The site on this target, a putative pterin-4-alpha-carbinolamine dehydratase from Rhodobacterales, poses a problem of mixed chemistry. Its largely helical surface sets leucines and alanines among acidic and basic side chains, so a binder has to cover nonpolar patches while accommodating charges of both signs. The starting design is a 78-residue minibinder. Every effect described here rests on a model's assessment of the interface, so structures and outcomes alike are computed, not measured.

Target sequence: MSDILSDEARHLLLEPLLKNGWALAEGRDALVKTYKFDSFVDAFGWMTRVAMWAEKWDHHPAWRNVYKTVEVELWSHDLGGLCAQDAKLARKMDSLICQSC

Starting binder sequence: GSELSRLIDRAARVLARELKSARARRRLRRFARRAKRRVMRMARREPGGGRTPEGIERNVRAAAALMIPFVLENLDAD

Computed backbone of the complex, before any changes:
């Protein structure tokens, strides 16, 4: 069971995400990122692939999709803040963007 | 040991706290020793031996980058 990240763990686990377009939400202990796709089908397809991993890990994003744009917020509901599972899902979300991978 | 070595060891200890299983923590320790040796060897080939403040930061981050996927894949391991 994950706990809220310590300051040192935040530095190690979140720094790579912050360098890759993630940001800390204002006033909340959460990660946010906006993804923009070439088409609605690409956005929805990416969301579908993410959803499969979210279900497997029982860790789901708060997100919204408008046309080609998906806005994401990650935090652990039960803990009221960020834990390592949030970093895990964020990394997977980024990795699924690569269509040639 | 050297400052780089100590800081890599600290990063490994910080990451190990995210693992709930003693088995997973032992596996991380073994992996971290290999990652540290790899990074330390590569650092010796850098200008200044990788021991400038910038080199140390870069190389600690490199070691952490090797450990983080292992840690995240093992969060739920017994």
């Amino acid at each position: 069971m994950s706990d809220i990240l310590s300051d040192e763990a935040r530095h190690l686990l979140l720094e790579p995400l912050l360098k890759n377009g993630w940001a800390l939400a204002e006033g909340r202990d959460a990660l946010v990122k906006t993804y923009k796709f070439d088409s609605f089908v690409d956005a929805f397809g990416w969301m579908t692939r993410v959803a499969m991993w979210a279900e497997k890990w029982d860790h789901h994003p708060a997100w919204r999709n408008v046309y080609k744009t998906v806005e994401v917020e990650l935090w652990s509901h039960d803990l009221g803040g960020l834990c390592a599972q949030d970093a895990k899902l964020a990394r997977k979300m980024d990795s699924l963007i690569c269509q040639s991978c | 040991g050297s400052e780089l070595s100590r800081l890599i060891d600290r990063a490994a200890r910080v990451l190990a706290r995210e693992l709930k299983s003693a088995r997973a923590r032992r596996r991380l320790r073994r992996f971290a020793r290999r990652a540290k040796r790899r990074v330390m060897r590569m650092a010796r080939r850098e200008p200044g031996g990788g021991r400038t403040p910038e080199g140390i930061e870069r190389n600690v981050r490199a070691a952490a980058a090797l450990m983080i996927p292992f840690v995240l894949e093992n969060l739920d391991a017994d």

The binder's first helix lies across target Glu8, Ala9, Leu12 and Leu13, while its third helix and the following loop reach Glu15, Ala84, Gln85, Lys88 and Arg91. Each variant is compared with the baseline, the best design up to that point, which is initially the starting design.

Replacing binder leucine 75 with phenylalanine is predicted to weaken binding greatly. Leu75 sits in the loop after the third helix and rests against target Ala84 and Gln85. With Phe75 the model cannot place the binder reliably. Both side chains are nonpolar, so the larger, rigid ring may simply be a poor fit.

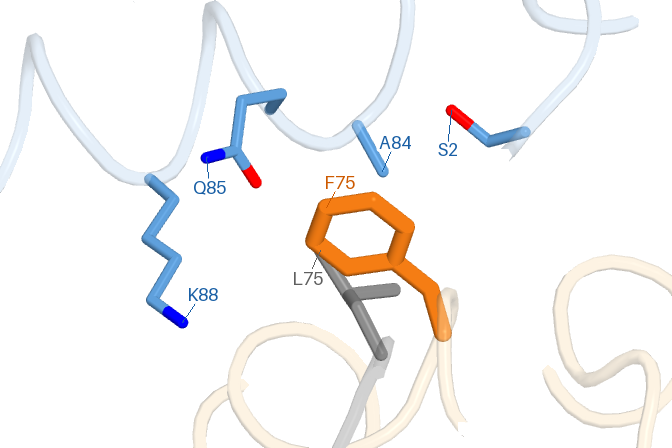
Leucine 75 to phenylalanine near target Ala84, Gln85 and Lys88, with the old side chain in gray, the new one in orange and target residues in blue. The close-ups each come from a single predicted structure, whose polar contacts are dashed; the text goes by what most predictions agree on, which may be fewer bonds.

With valine 14 changed to lysine in the binder's first helix, predicted affinity decreases sharply. Val14 nestles among target Glu8, Ala9 and Leu12, whereas the lysine variant has no dependable binding arrangement. Although Glu8 offers an opposite charge, burying a long, charged side chain in this mostly nonpolar contact probably costs more than pairing could repay.

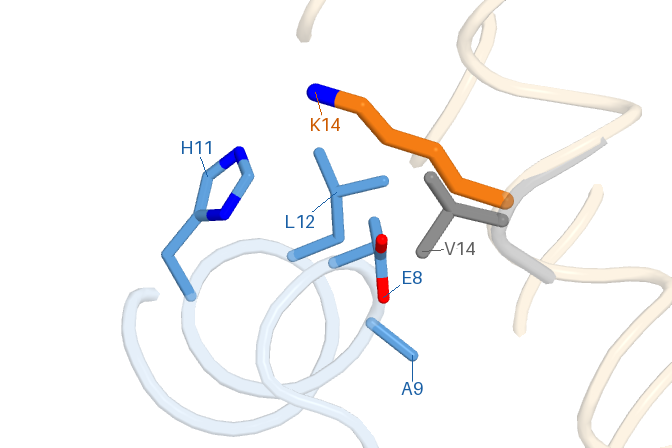
Valine 14 to lysine, with target Glu8, Ala9, His11 and Leu12.

Leucine 72 to serine, in the binder's third helix, gives a large predicted loss. Leu72 lies against target Lys88 and also forms a backbone hydrogen bond with it. The serine variant's placement is uncertain, plausibly because so short a side chain leaves the hydrocarbon stem of that lysine uncovered.

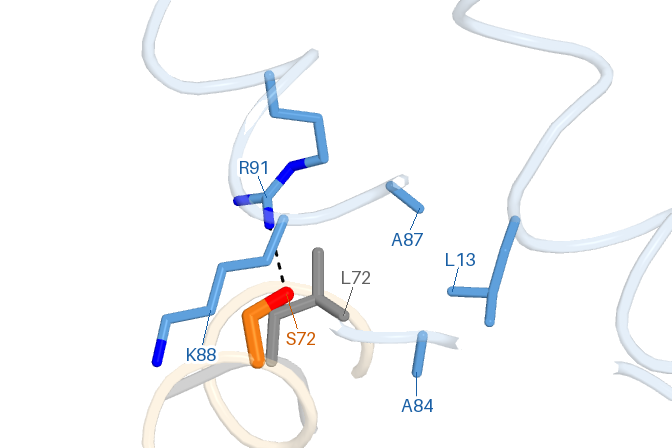
Leucine 72 to serine, with target Leu13, Lys88 and Arg91.

The variant carrying arginine 10 to leucine is far inferior by the score. Arg10, on the binder's first helix, forms a salt bridge with target Glu8. Leucine cannot do so, and no reliable complex emerges. The cause could be the missing charge pair, the nonpolar group introduced beside an acid, or both.

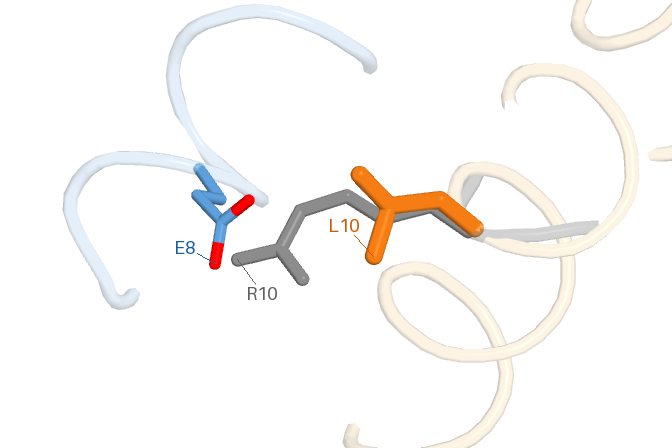
Leucine replacing arginine 10 near target Glu8, with the variant laid onto the baseline's pose.

Changing binder leucine 72 to glutamate increases predicted affinity. Glu72 retains both the packing against target Lys88 and the backbone hydrogen bond, and it adds packing and a salt bridge with Arg91. Glutamate appears to suit this basic patch because its methylene groups supply cover that serine lacks while its carboxylate meets the arginine. Elsewhere, binder Arg61 stops packing against target Glu15. This variant becomes the baseline.

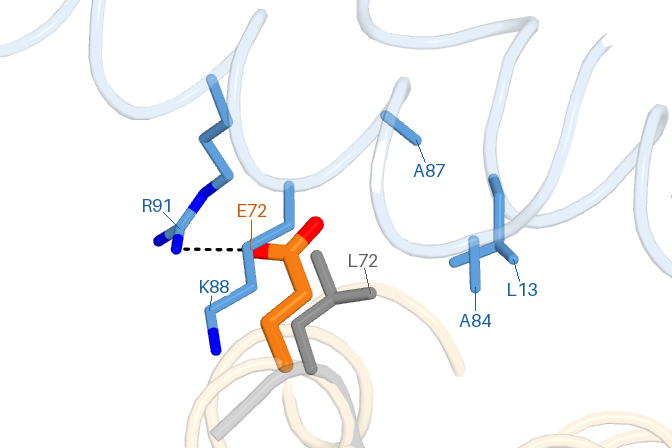
Leucine 72 to glutamate, with target Leu13, Lys88 and Arg91.

Leucine 75 to asparagine in the binder produces a predicted loss. In the new baseline Leu75 lies against target Ala84, Gln85 and Lys88, but Asn75 only grazes the last two. Neighboring binder Asp76 also loses its hydrogen bond to Gln85. A salt bridge between binder Arg61 and target Glu15 does not compensate, which suggests that the loop depends on close nonpolar contact.

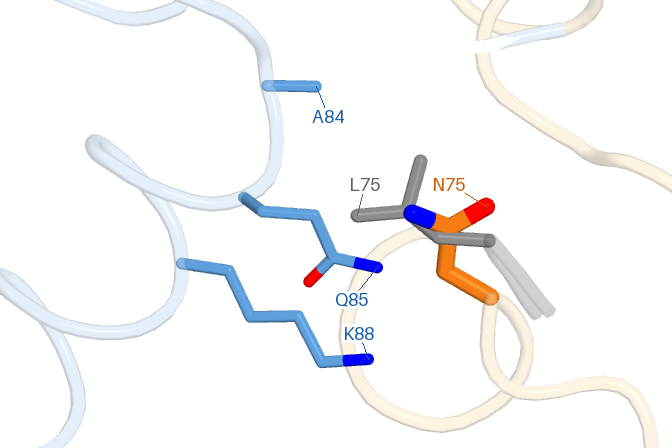
Leucine 75 to asparagine, with target Ala84, Gln85 and Lys88.

Binder arginine 10 to threonine leaves predicted affinity essentially unchanged, and the baseline keeps arginine. The salt bridge to target Glu8 disappears, and Thr10 makes no persistent contact in its place. The bridge therefore seems dispensable in this background. Threonine may be tolerated better than leucine because it is small and polar, but leucine was tested before Glu72 was present, so the two are not directly comparable.

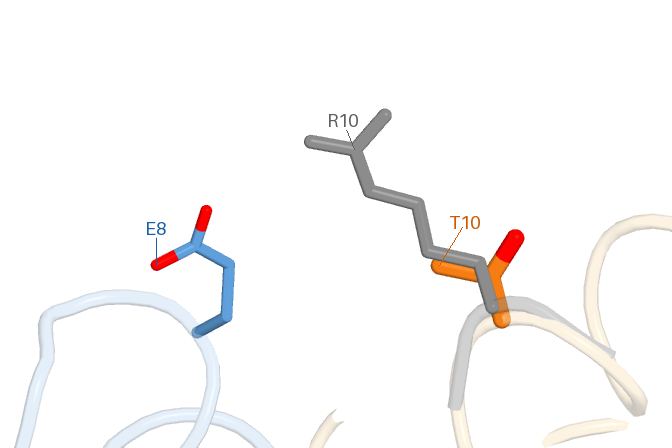
Arginine 10 to threonine, with target Glu8.

Predicted affinity falls steeply when glutamate 18, in the binder's first helix, becomes asparagine. Both side chains touch target Ala84, so the contacts do not explain the difference. Asparagine is shorter, uncharged and less favorable in a helix, and any of these properties could contribute.

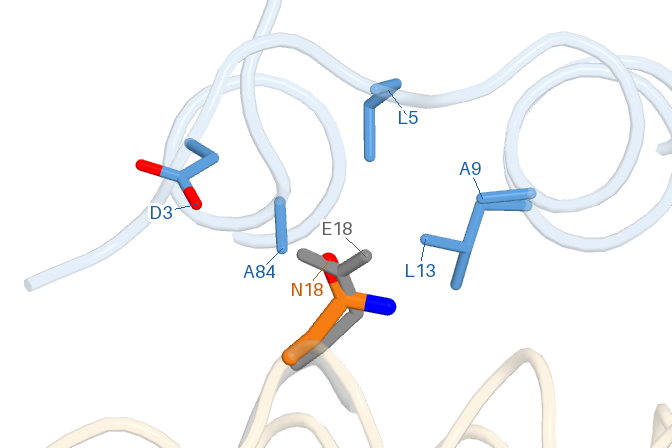
Glutamate 18 to asparagine, with target Leu5, Ala9, Leu13 and Ala84.

Alanine 11 to glutamate, also in the binder's first helix, is predicted to weaken binding severely. Ala11 sits against target Leu12, and with glutamate the model finds no convincing placement. The likely difficulty is that a larger, charged group is pressed against a hydrophobic side chain, with the like charge of target Glu8 nearby.

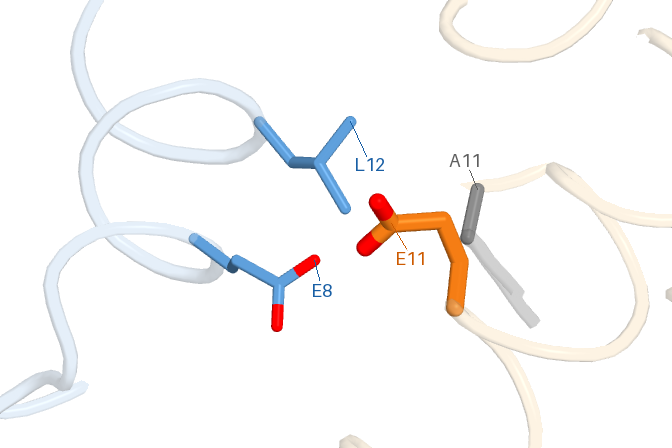
Glutamate replacing alanine 11 near target Glu8 and Leu12, with the variant laid onto the baseline's pose.

Binder leucine 75 to glutamine is inferior to the baseline by the score. Gln75 makes only glancing contact with target Ala84 and Lys88, and the hydrogen bond from binder Asp76 to Gln85 is again lost. Asp76 instead pairs with Lys88, and binder Arg61 packs against target Glu15, without making up the deficit. Together with the asparagine and phenylalanine results, this suggests that position 75 needs both the nonpolar character and the shape of leucine.

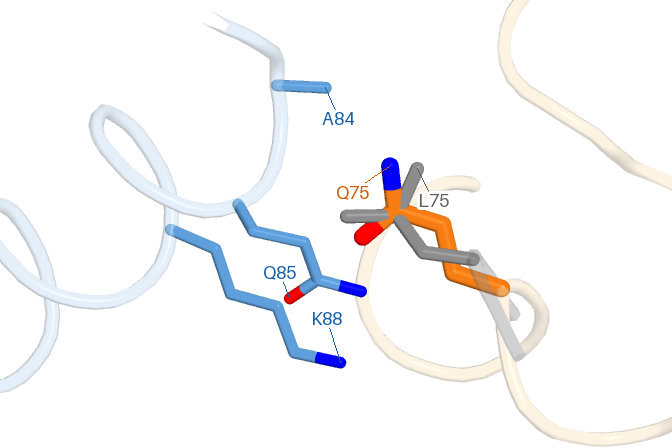
Leucine 75 to glutamine, with target Ala84, Gln85 and Lys88.

A large predicted loss follows the replacement of binder glutamate 18 with phenylalanine. Where Glu18 touches target Ala84, the aromatic variant yields no trustworthy geometry to inspect. The ring may crowd the site, although bulk cannot account for the earlier result with the smaller asparagine.

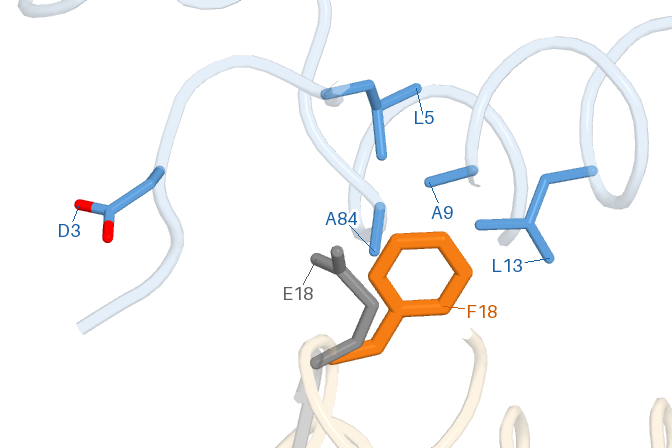
Phenylalanine replacing glutamate 18 near target Leu5, Leu13 and Ala84, with the variant laid onto the baseline's pose.

Proline 47 to arginine, in a binder loop away from the interface, is predicted to strengthen binding. Neither residue makes a lasting contact with the target, so the contacts offer no explanation. An indirect effect through the loop's conformation or the binder's overall charge is possible. Arg47 joins Glu72 in the baseline.

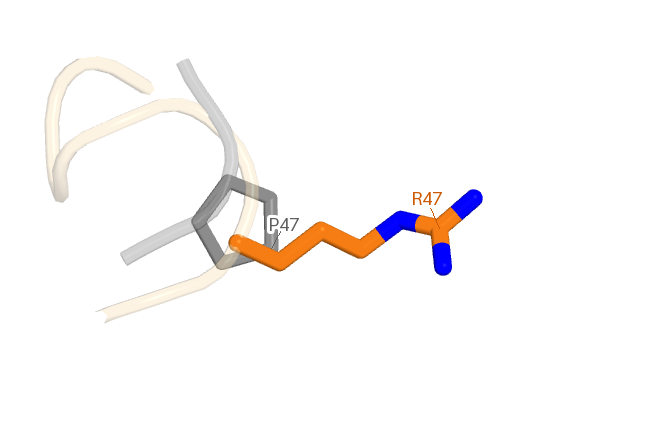
Proline 47 to arginine, with no target residue close enough to be drawn.

When binder glutamate 18 becomes arginine, predicted affinity decreases greatly. The baseline's contact with target Ala84 gives way to a complex that cannot be modelled with confidence. The replacement both reverses the charge and lengthens the side chain, and this variant cannot separate the two effects.

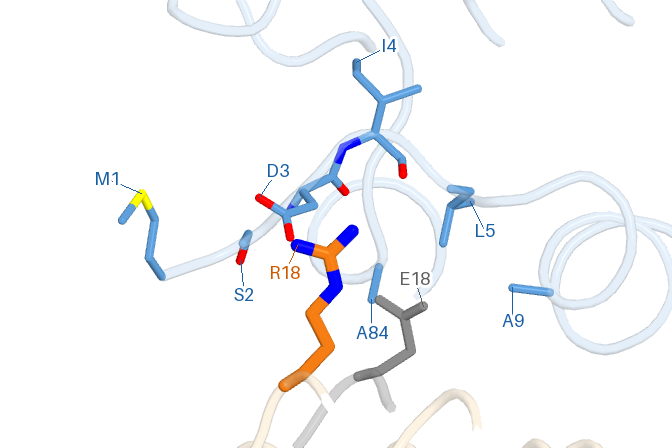
Arginine replacing glutamate 18 near target Met1, Asp3, Leu5 and Ala84, with the variant laid onto the baseline's pose.

Glutamate 18 to leucine in the binder is far inferior by the score. Leu18 still touches target Ala84, but binder Ile68 loses contact with Arg91 and binder Leu75 with Lys88, which suggests a shift across the interface. Polar, aromatic, basic and aliphatic replacements at position 18 all remove the carboxylate, and all fare poorly. The acid may help to hold the binder's own structure, though its contact with the target does not establish this.

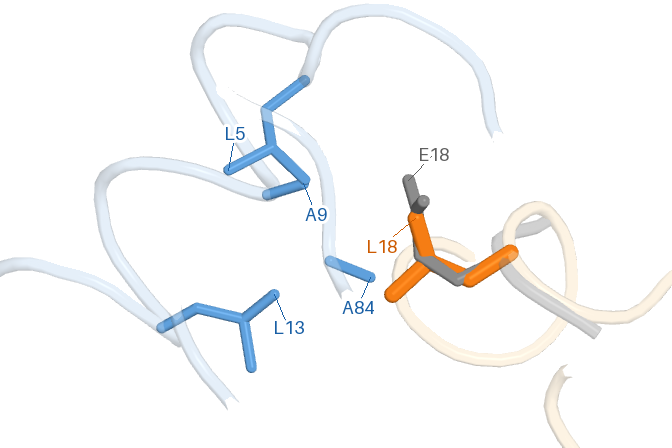
Glutamate 18 to leucine, with target Leu5, Ala9, Leu13 and Ala84.

Replacing arginine 61 with methionine in the binder's third helix yields a predicted gain. In the baseline, Arg61 has no steady pairing with target Glu15 and sits near the like charge of Lys19. Met61 instead lies against target His11, Leu12 and Pro16, and binder Ala64 comes into contact with Leu12. The flexible, uncharged side chain probably helps both by relieving repulsion and by extending the nonpolar interface. Met61 is carried forward with Arg47 and Glu72.

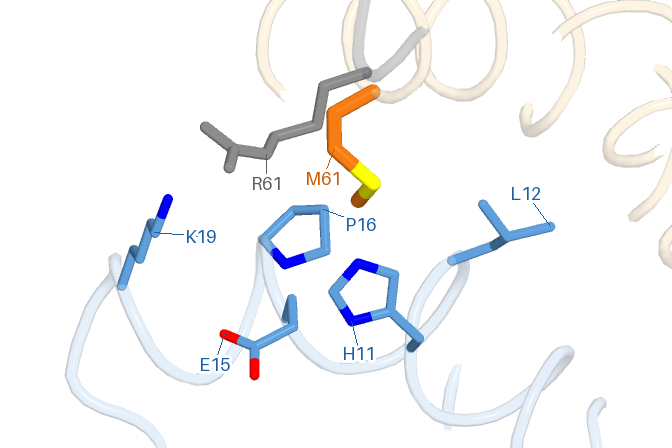
Arginine 61 to methionine, with target His11, Leu12, Glu15, Pro16 and Lys19.

Binder glutamate 72 to methionine decreases predicted affinity. Met72 keeps the backbone hydrogen bond to target Lys88, packs against Lys88 and Arg91, and even reaches Leu13. However, the salt bridge to Arg91 is gone, as is the contact between binder Ala64 and target Leu12. As the comparison with leucine also implies, charge pairing seems more valuable here than a purely nonpolar side chain.

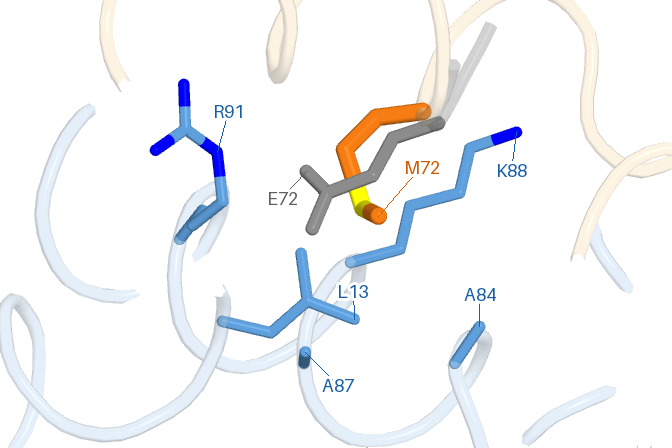
Glutamate 72 to methionine, with target Leu13, Lys88 and Arg91.

Isoleucine 68 to leucine, in the binder's third helix, is predicted to weaken binding. Both isomers lie against target Leu13 and Arg91, so the change is not evident from their partners. Isoleucine branches closer to the backbone and may fill this space more precisely.

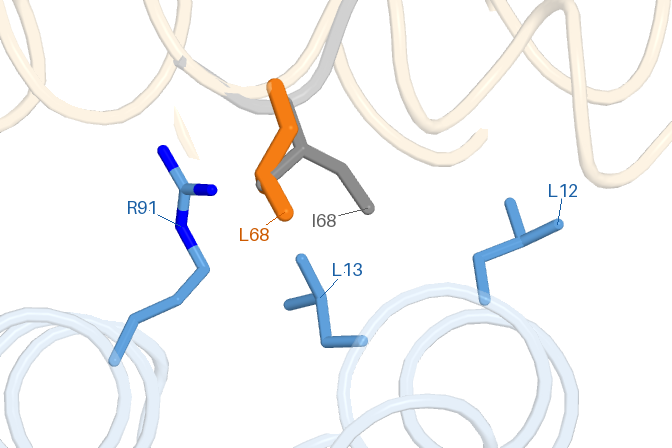
Isoleucine 68 to leucine, with target Leu12, Leu13 and Arg91.

The best design overall combines leucine 72 to glutamate, proline 47 to arginine and arginine 61 to methionine. It is far superior to the starting design by the score, and its interface is predicted with confidence. In this complex binder Glu57, originally close to the like charge of target Glu15, forms a hydrogen bond with His11.

Final binder sequence: GSELSRLIDRAARVLARELKSARARRRLRRFARRAKRRVMRMARRERGGGRTPEGIERNVMAAAALMIPFVEENLDAD

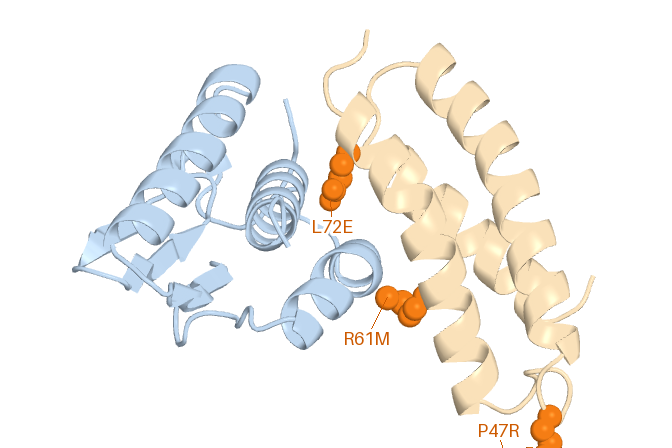
The whole final complex, with the target in pale blue, the binder in pale orange and the side chains that differ from the start as orange spheres.

The predictions favor a closely fitted nonpolar center over target Ala9, Leu12 and Leu13, supplied by binder Ala11, Val14, Leu15, Ala64 and Ile68. Charged replacements at positions 11 and 14 should be avoided, and position 68 prefers isoleucine to leucine. At position 61, methionine against target His11, Leu12 and Pro16 is preferred to a positive charge near Lys19.

Around target Lys88 and Arg91, the predictions favor an acid at binder position 72 that can both pack and form a salt bridge, in preference to a short or nonpolar side chain. Position 75 does best with leucine against target Ala84, Gln85 and Lys88, and worse with an amide or an aromatic ring. Glutamate is favored at position 18 and arginine over proline at position 47, although their contacts explain neither preference. Binder position 10 can give up its salt bridge to target Glu8 for threonine once Glu72 is present, but leucine there remains a risk.